Side-chain swaps in an antibody Fv designed against LldR

The target was LldR, a DNA-binding transcriptional repressor from Hyphomicrobiales. All structures and binding effects described here were computed, not measured.

Target sequence: MLIEGEMAYLAAERWAPDDMARLETALANMSREEDELGTVDEDLAFRAAIVAASHNKMGIAVYASKMPSIRIGMNMQRGVYKLLPKSRKPQGLKEHRAILDLIRDRKAAEVRDAIYNHISYFHSDLRRYG

Starting design: VH: EVQLVESGGGLVQPGGSLRLSCAASGYRIRNVQSHWVRQAPGKGLEWVGMIEPFEGTTRFNPNFKDRFTISADTSKNTAYLQMNSLRAEDTAVYYCATAFPSSRLFKYWGQGTLVTVSS VL: DIQMTQSPSSLSASVGDRVTITCKSSQSLYSSSSRLNYLAWYQQKPGKAPKLLIYWASYLQSGVPSRFSGSGSGTDFTLTISSLQPEDFATYYCQQGQDTPWTFGQGTKVEIK

A model of the two together, with the target as the first chain:
């Protein structure tokens, strides 16, 4: 989803300490071990924390209105993930940590690209296998 | 609720070894850094070292690197401090503490476990 | 290694006093990438673990009373207690997270006059 990339761009530019604390907490709360992915709800909490850190009211409202579609897409991606060979499986926690580090370091263009690649990788595999 | 519980402290003779445990609840140690900080009686705080289990990264205060090792068992959500070749000067309360990588500070602390090294 | 020097080593104060503790680092704690100063303040009471008060030099940890504040940048930092309360008699430590090994100041003991 392209809006998430733009919101991450703004988050890197605009985050305040409370936003970073929420991001770190969301990442620390990811509980699922066997796939190195958090649950759908935990992943959504991390993504929502990025969007909130953008401090863009329009972007936050649009993201909230699309949440049901995003949840469906994430559930489908996790189904495809289970079909992939081990070498192709995403390292979700590693990818989320990389995104958080880019936001912390105010690397706005890089985090937008990383979000696009993270989401696009899953969507590309979904189209190929789904 | 976040909770850290150290255990394994006690009395040990010079030259001996001891393994401290830090059992965490309320978060996953795989996702953050686990640190050890000690405090000798009547003295200040001294950083011992840390592990970040996801990356497998460890870092040590140079004063301890050759005698102490830090490990983690993510399945038990527990970090460990292995102390070898103990000396009287290692007598201290040993705390485990949690750092989020971006914050570079100790948000959560255990209660501490006393290690006494004496003949 | 970054050395951390606190002043004073101890002080005596009465309830209601304004208390100021300083911390000086041997190297800058400012990061140009994050635009943060990696300096924290902790309170420690006898027999207890340290408790985080201030993070990133000036940000108040959740649940910490507003009479505590932090200021400073680069190498010079200050913890202020605007009106000392009975529960504030403790030892205070600064800590840098700029580079490993992370280091602490030697502590400042705040005692009842």
């Amino acid at each position: 989803m392209l809006i998430e990339g733009e919101m991450a761009y703004l988050a890197a530019e605009r985050w305040a300490p409370d936003d970073m604390a929420r991001l770190e907490t969301a990442l620390a709360n990811m509980s699922r071990e066997e796939d190195e992915l958090g649950t759908v709800d935990e992943d959504l909490a991390f993504r929502a924390a990025i969007v909130a850190a953008s401090h863009n009211k329009m972007g936050i409202a649009v993201y909230a209105s699309k949440m049901p579609s995003i949840r469906i897409g994430m559930n489908m991606q996790r189904g495809v993930y289970k079909l992939l060979p081990k070498s192709r499986k995403p390292q979700g926690l590693k990818e989320h940590r990389a995104i958080l580090d880019l936001i912390r370091d105010r690397k706005a263009a890089e985090v937008r690209d990383a979000i696009y690649n993270h989401i696009s990788y899953f969507h590309s595999d979904l189209r190929r296998y789904g | 609720e976040v909770q850290l519980v150290e255990s394994g402290g006690g009395l040990v003779q010079p030259g001996g070894s001891l393994r401290l445990s830090c059992a965490a609840s309320g978060y996953r140690i795989r996702n953050v850094q686990s640190h050890w900080v000690r405090q000798a009686p009547g003295k200040g705080l001294e950083w011992v070292g840390m592990i970040e289990p996801f990356e497998g990264t460890t870092r040590f205060n140079p004063n301890f690197k050759d005698r102490f090792t830090i490990s983690a068992d993510t399945s038990k959500n527990t970090a460990y401090l292995q102390m070898n070749s103990l000396r009287a000067e290692d007598t201290a309360v040993y705390y485990c503490a949690t750092a989020f990588p971006s914050s570079r500070l100790f948000k959560y602390w255990g209660q501490g476990t006393l290690v006494t090294v004496s003949s | 290694d970054i050395q951390m020097t606190q002043s004073p080593s101890s002080l005596s104060a009465s309830v209601g006093d304004r208390v100021t503790i300083t911390c000086k680092s041997s190297q800058s704690l400012y990061s140009s990438s994050s635009r943060l100063n990696y300096l924290a303040w902790y309170q420690q009471k006898p027999g207890k673990a340290p408790k985080l008060l201030i993070y990133w030099a000036s940000y108040l940890q959740s649940g910490v009373p507003s009479r505590f504040s932090g200021s400073g940048s680069g190498t010079d930092f200050t913890l202020t207690i605007s009106s000392l309360q009975p529960e504030d008699f403790a030892t205070y430590y600064c800590q840098q997270g700029q580079d490993t090994p992370w280091t602490f100041g030697q502590g400042t003991k705040v005692e009842i006059k």

Residues are numbered sequentially along each chain, not by an antibody scheme, and binder residues are marked VH or VL.

In the starting design, VH Asn31 in CDR-H1 hydrogen-bonded to the target backbone at Ala28 and Met30. In CDR-H2, VH Glu52 formed a salt bridge with target Arg97, and VH Phe54 lay against target Leu93 and Lys94. In CDR-H3, VH Phe100 and Ser102 both met target Glu24. VL Trp56 rested on target Trp15, Pro17 and Met20, while CDR-L1 ran alongside target Arg104 to Arg106. Each candidate was built from, and compared with, the best design up to that point, called the parent sequence.

1. Per the model, VH R30H probably boosted affinity for the target. The arginine in CDR-H1 had only grazed its target neighbours, including Arg32 and Glu36. Histidine settled against target Arg32, and VH Tyr27 gained contact with target Ala28. A compact, mostly neutral ring may have fitted easily beside the target's arginine in this setting. The candidate became the parent sequence.

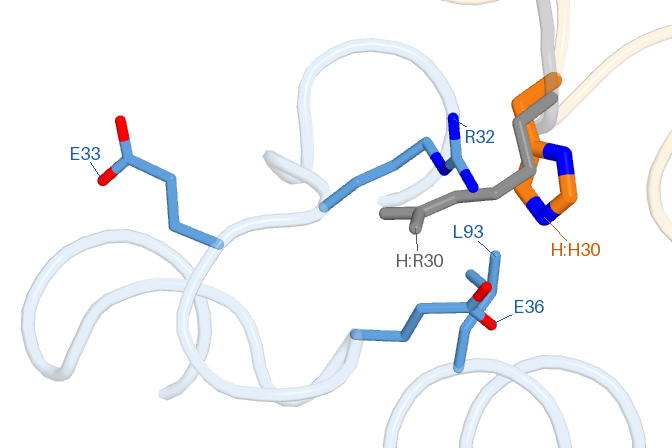
VH R30H is shown near target Arg32, Glu33, Glu36 and Leu93, with the old side chain gray, the new one orange and target residues blue. Throughout, dashed lines are the polar contacts of just the one model drawn; only those that persist from model to model count as bonds in the text.

2. The predicted outcome for VH G26H with VL S33D and R35Y was a large loss against the parent sequence. VH Gly26 had brushed target Asn29, VL Ser33 had rested on target Asp105, and VL Arg35 had sat near the like-charged target Arg106. The candidate could not be placed reliably, so its contacts were unknown. An aspartate beside target Asp105 might have been repelled, but no single swap could be blamed.

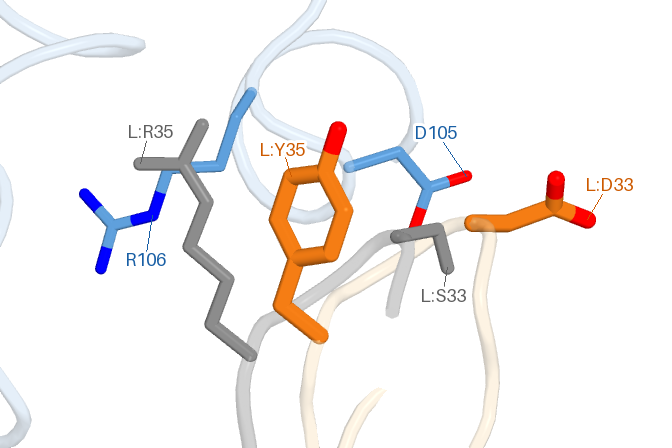
VL S33D and R35Y are shown with target Asp105 and Arg106.

3. Consider VH R28E, H30Y and F100K. Relative to the parent sequence, predicted affinity fell sharply, and no dependable pose emerged. VH Arg28 had made a backbone hydrogen bond with target Ala28, VH His30 had touched target Arg32, and VH Phe100 had covered target Glu24 and Ala28. Trading that ring for a flexible, charged lysine may have cost packing, and the new glutamate may have clashed with nearby acidic target residues.

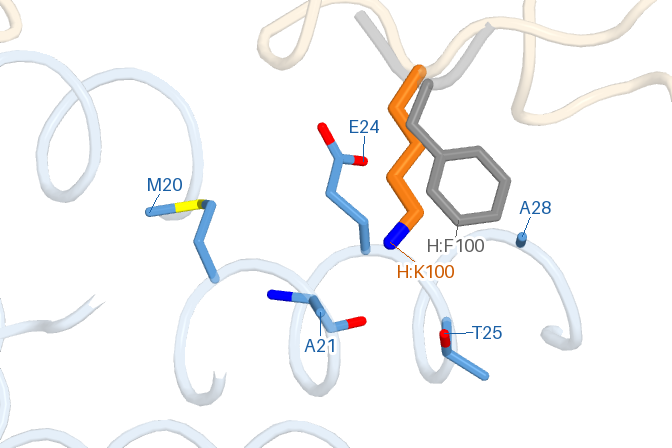
VH F100K is shown, laid onto the earlier design's pose, with target Met20, Ala21, Glu24, Thr25 and Ala28.

4. In the modelled complex, the VL S34T candidate bound about as favorably as the parent sequence. The CDR-L1 serine had only skimmed the target, whereas threonine leaned on target Arg104 and hydrogen-bonded through its backbone to target Arg106. VH Phe100 also reached target Thr25, but VH Tyr27 and VL Ser33 lost contacts. The changes apparently cancelled, and the swap was not kept.

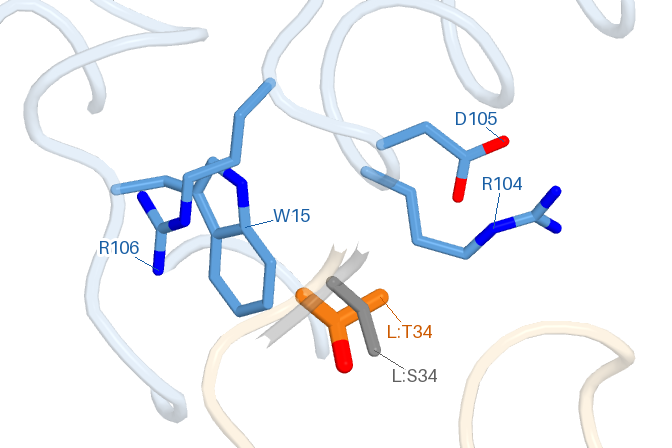
VL S34T is shown with target Trp15, Arg104, Asp105 and Arg106.

5. Per the model, VH H30R, E52D and F54G together boosted affinity greatly. The restored VH Arg30 kept histidine's contact with target Arg32, hydrogen-bonded to that residue's backbone and formed a salt bridge with target Glu36. VH Glu52 had lacked a steady partner in the parent sequence, but the shorter aspartate paired with target Arg97. VH Gly54 gave up the ring's packing against target Leu93, Lys94 and Arg97. Since histidine had earlier beaten arginine at VH position 30, the preference there may have depended on context, with a trimmer CDR-H2 perhaps letting the charged groups meet. All three swaps were carried forward.

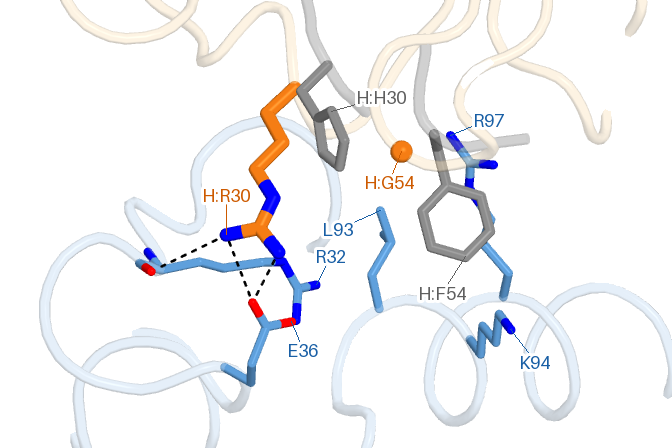
VH H30R and F54G are shown with target Arg32, Glu36, Leu93, Lys94 and Arg97.

6. For VH S103G with VL S33T and Y55R, the computed outcome was a heavy loss. VH Gly103 lost serine's faint contact with target Glu24, and VL Thr33 drew closer to target Asp105. At VL framework position 55, a tyrosine grazing target Pro17 became an arginine paired with target Glu24. However, the pose shifted, and VH Asn31 lost its contact with target Leu27 and its hydrogen bond to target Ala28. The new salt bridge seemingly could not repay the disturbance to CDR-H1.

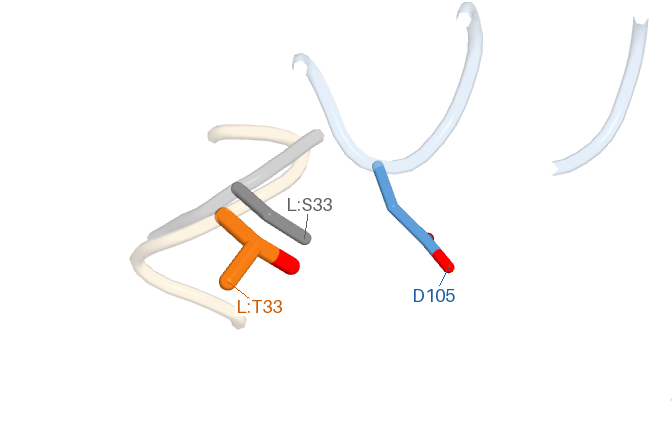
VL S33T is shown with target Asp105, with the old binder laid onto the new pose.

7. Next came VL S33G, Y38N and Y59N, which left predicted affinity far below that of the parent sequence. VL Gly33 remained marginal near target Asp105, VL Asn38 lost tyrosine's light touch on target Arg104, and VL Asn59 still met target Pro17. Elsewhere, VH Asn31 lost its hydrogen bond to target Arg32. Aromatic rings stack well on proline, so asparagine may have been a poorer partner, though the contacts only partly explained so large a drop.

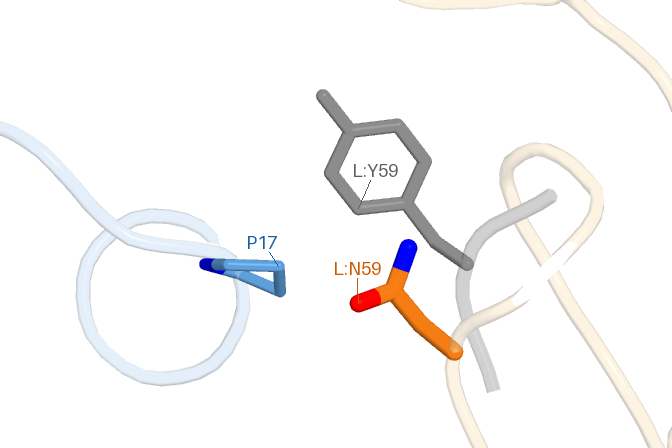
VL Y59N is shown with target Pro17.

8. In the modelled complex, the candidate carrying VH S103K with VL R35F and Y38F bound far less favorably than the parent sequence. The original residues had all been peripheral, yet the Fv adopted a different pose. VH Lys103 paired with target Asp41, VL Phe35 lay in a hydrophobic patch including target Val51, Ile60 and Tyr63, and VL Phe38 found no steady partner. The added ring at VL position 35 may have drawn the binder toward a less suitable surface.

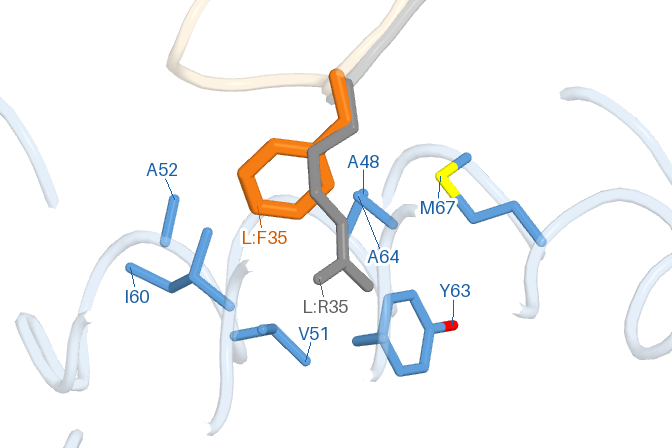
VL R35F is shown with target Ala48, Val51, Ala52, Ile60, Tyr63, Ala64 and Met67, with the old binder laid onto the new pose.

9. Per the model, VH S102T, R104K and K107R, all in CDR-H3, probably raised affinity. VH Thr102 gave up serine's hydrogen bond to target Glu24 but added contact with target Met20 and Leu100, plausibly through its extra methyl group. Target Glu24 instead hydrogen-bonded with VH Ser103 and formed a salt bridge with VH Arg107, where lysine had scarcely reached the target. VH Lys104 made only a glancing contact, where arginine had made no steady one. Nonpolar and polar groups both seemed better matched, although no swap was tested alone. This candidate became the parent sequence.

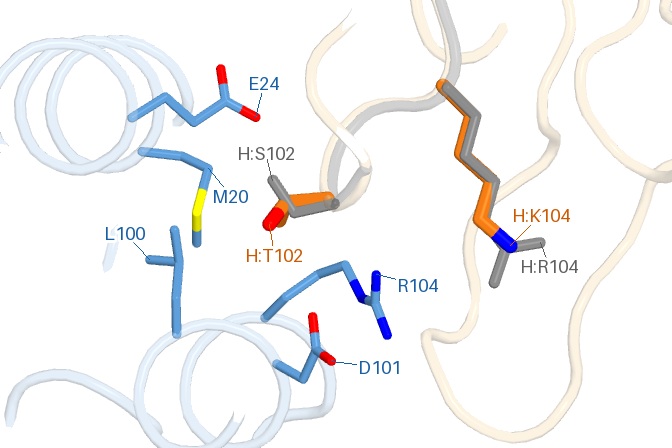
VH S102T and R104K are shown with target Met20, Glu24, Leu100, Asp101 and Arg104.

10. The predicted outcome for VH R30Y and R107Y with VL S33E was a large loss. VH Tyr30 lay against target Arg32 and Leu93 but offered target Glu36 a hydrogen bond in place of a salt bridge. VH Tyr107 lost the salt bridge to target Glu24, and VL Glu33 brought negative charge close to target Asp105. Each swap worsened the charge match, which likely accounted for the result.

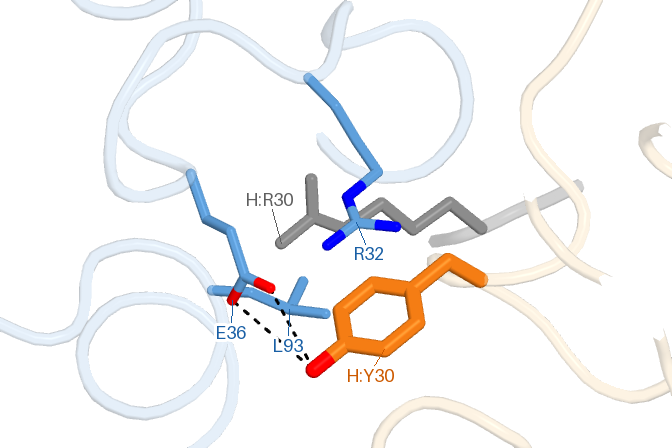
VH R30Y is shown with target Arg32, Glu36 and Leu93.

11. Consider VH N31H and P101Y with VL S33T. Against the parent sequence, computed affinity was much lower. VH Asn31 had hydrogen-bonded to the target backbone at Leu27, Ala28 and Met30, as well as to target Arg32 and Arg97. Of these bonds, histidine kept only that to Met30. VH Tyr101 made hydrogen bonds to target Arg97 and Asp101 that proline had lacked, and VL Thr33 pressed closer to target Asp105. These additions apparently could not replace the small amide's network.

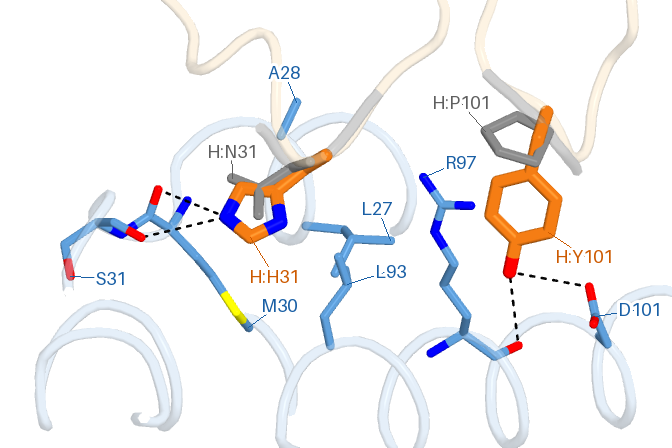
VH N31H and P101Y are shown with target Leu27, Ala28, Met30, Ser31, Leu93, Arg97 and Asp101.

12. When modelled with the target, the VH R28N, R30Y and S103N candidate bound far less favorably than the parent sequence. VH Asn28 gained a hydrogen bond to the backbone of target Met30 but lost the salt bridge to target Glu33. VH Tyr30 again replaced the salt bridge to target Glu36 with a hydrogen bond. VH Asn103 held target Glu24 through its side chain but lost serine's backbone bond. Neutral groups seemed weak substitutes for arginines on this acidic loop.

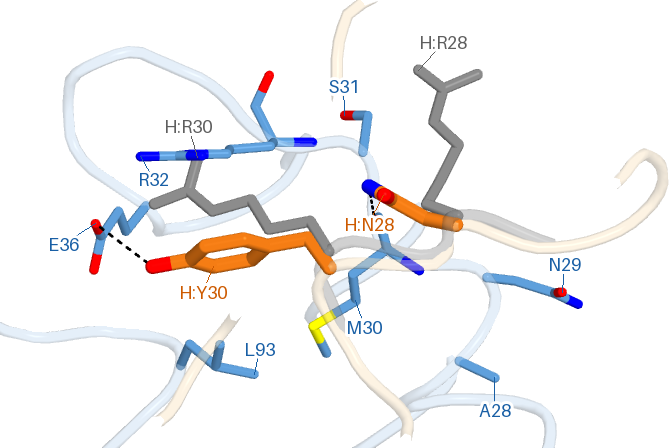
VH R30Y and R28N are shown with target Ala28 to Arg32, Glu36 and Leu93.

13. Per the model, VH R28K probably left affinity about unchanged. Lysine preserved the backbone hydrogen bond with target Ala28 and the contact with target Ser31, but not the salt bridge to target Glu33. That bridge therefore appeared dispensable, at least while the position stayed positive. The parent sequence was retained.

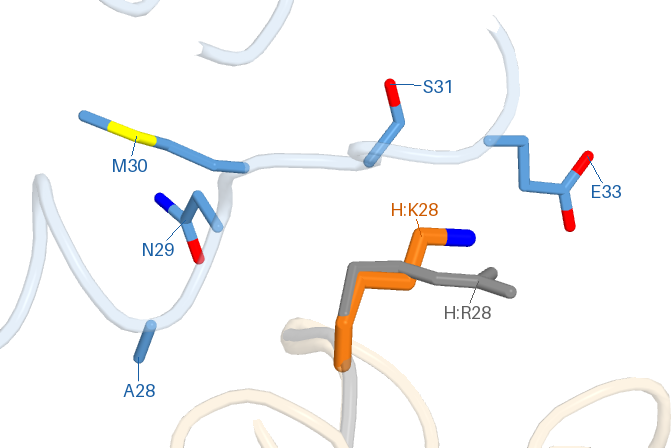
VH R28K is shown with target Ala28 to Ser31 and Glu33.

14. For VH Y27F and R107P with VL Y59R, the predicted outcome was a steep loss. In the parent sequence, VH Tyr27 had touched target Ala28, VH Arg107 had paired with target Glu24, and VL Tyr59 had rested on target Pro17. The candidate yielded no trustworthy pose to inspect. Proline could not supply the salt bridge and might have distorted CDR-H3, but the cause remained uncertain.

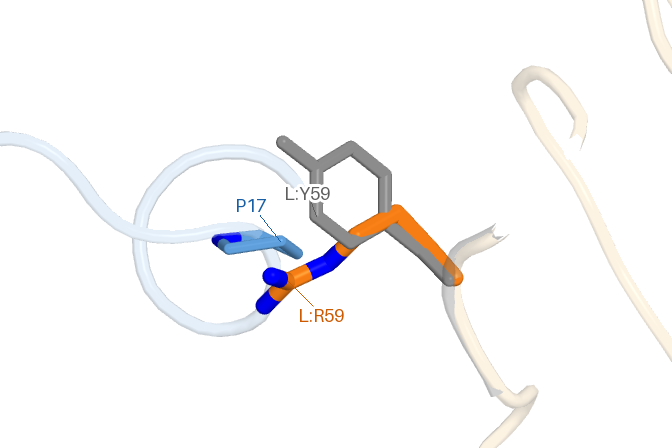
VL Y59R is shown, laid onto the earlier design's pose, with target Pro17.

15. With VH R28K and P101S plus VL Y30L, predicted affinity was neither clearly raised nor lowered. VH Lys28 again lost only the bridge to target Glu33. VH Ser101, like proline, merely skirted target Arg97 and Arg104, and VL position 30 had no steady contact with either side chain. The swaps were presumably tolerated because they spared the main contacts, but none was kept.

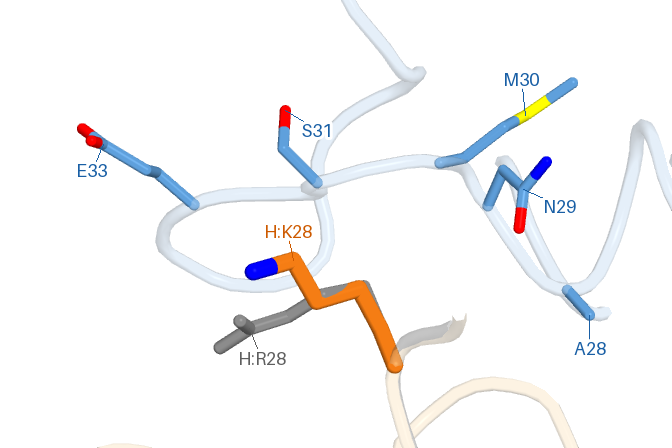
VH R28K is shown beside target Ala28, Asn29, Met30, Ser31 and Glu33.

16. In the modelled complex, the candidate with VH R28K and L105Y plus VL S33T bound far less favorably than the parent sequence. VH Lys28 kept its backbone bond but lost touch with target Ser31 and Glu33. VH position 105 still had no steady contact, and VL position 33 still grazed target Asp105. Elsewhere, VH Pro101 met target Arg97, while VL Ser34 left target Arg104. These small changes did not explain the drop, though the neutral result for VH R28K alone pointed to the other swaps or the combination.

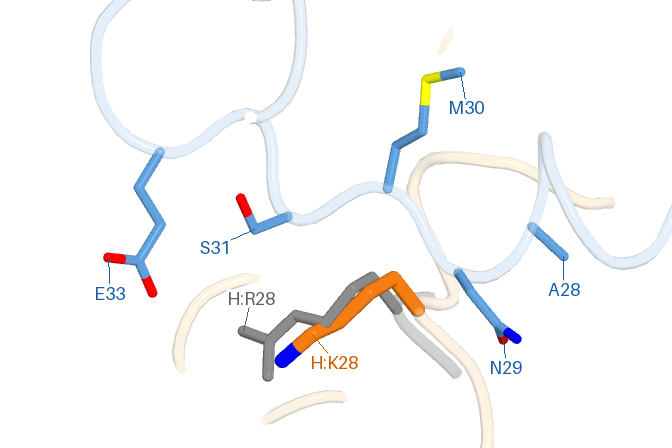
VH R28K is shown near target Ala28 to Ser31 and Glu33.

Candidate 9 was the best overall, with a confidently modelled interface and far better predicted binding than the starting design. It carried VH E52D, F54G, S102T, R104K and K107R. VH position 30 had returned to arginine, and VL was unchanged.

Final design: VH: EVQLVESGGGLVQPGGSLRLSCAASGYRIRNVQSHWVRQAPGKGLEWVGMIDPGEGTTRFNPNFKDRFTISADTSKNTAYLQMNSLRAEDTAVYYCATAFPTSKLFRYWGQGTLVTVSS VL: DIQMTQSPSSLSASVGDRVTITCKSSQSLYSSSSRLNYLAWYQQKPGKAPKLLIYWASYLQSGVPSRFSGSGSGTDFTLTISSLQPEDFATYYCQQGQDTPWTFGQGTKVEIK

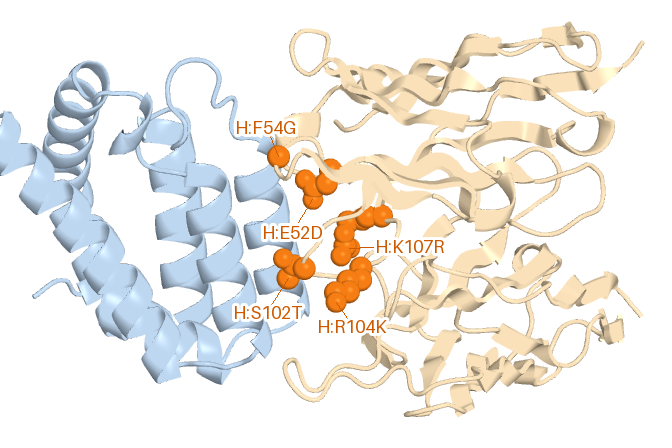
The whole final complex is shown with the target pale blue, the binder pale orange and side chains that differ from the start as orange spheres.

The predictions favored a binder that gripped the target backbone from Leu27 to Arg32 with CDR-H1, especially through the small amide of VH Asn31. They also favored complementary charges: VH Arg30 for target Glu36, VH Asp52 for target Arg97, and VH Arg107, helped by VH Ser103, for target Glu24. VH position 28 accepted either arginine or lysine. Small residues accompanied the gains, with glycine at VH position 54 and threonine at VH position 102, the latter facing target Met20 and Leu100. Aromatic rings supplied much of the packing, with VH Tyr27 and Phe100 over target Ala28, and VL Tyr55, Trp56 and Tyr59 around target Pro17.

The predictions disfavored candidates with tyrosine at VH position 30, a ring at VH position 31, no positive charge at VH position 107, an acid at VL position 33 beside target Asp105, or an aromatic residue at VL position 35. Because these swaps came in groups, each individual preference remained an inference. Across the candidates, new contacts tended not to improve predicted binding when they came at the expense of the CDR-H1 hydrogen bonds or the main charge pairs.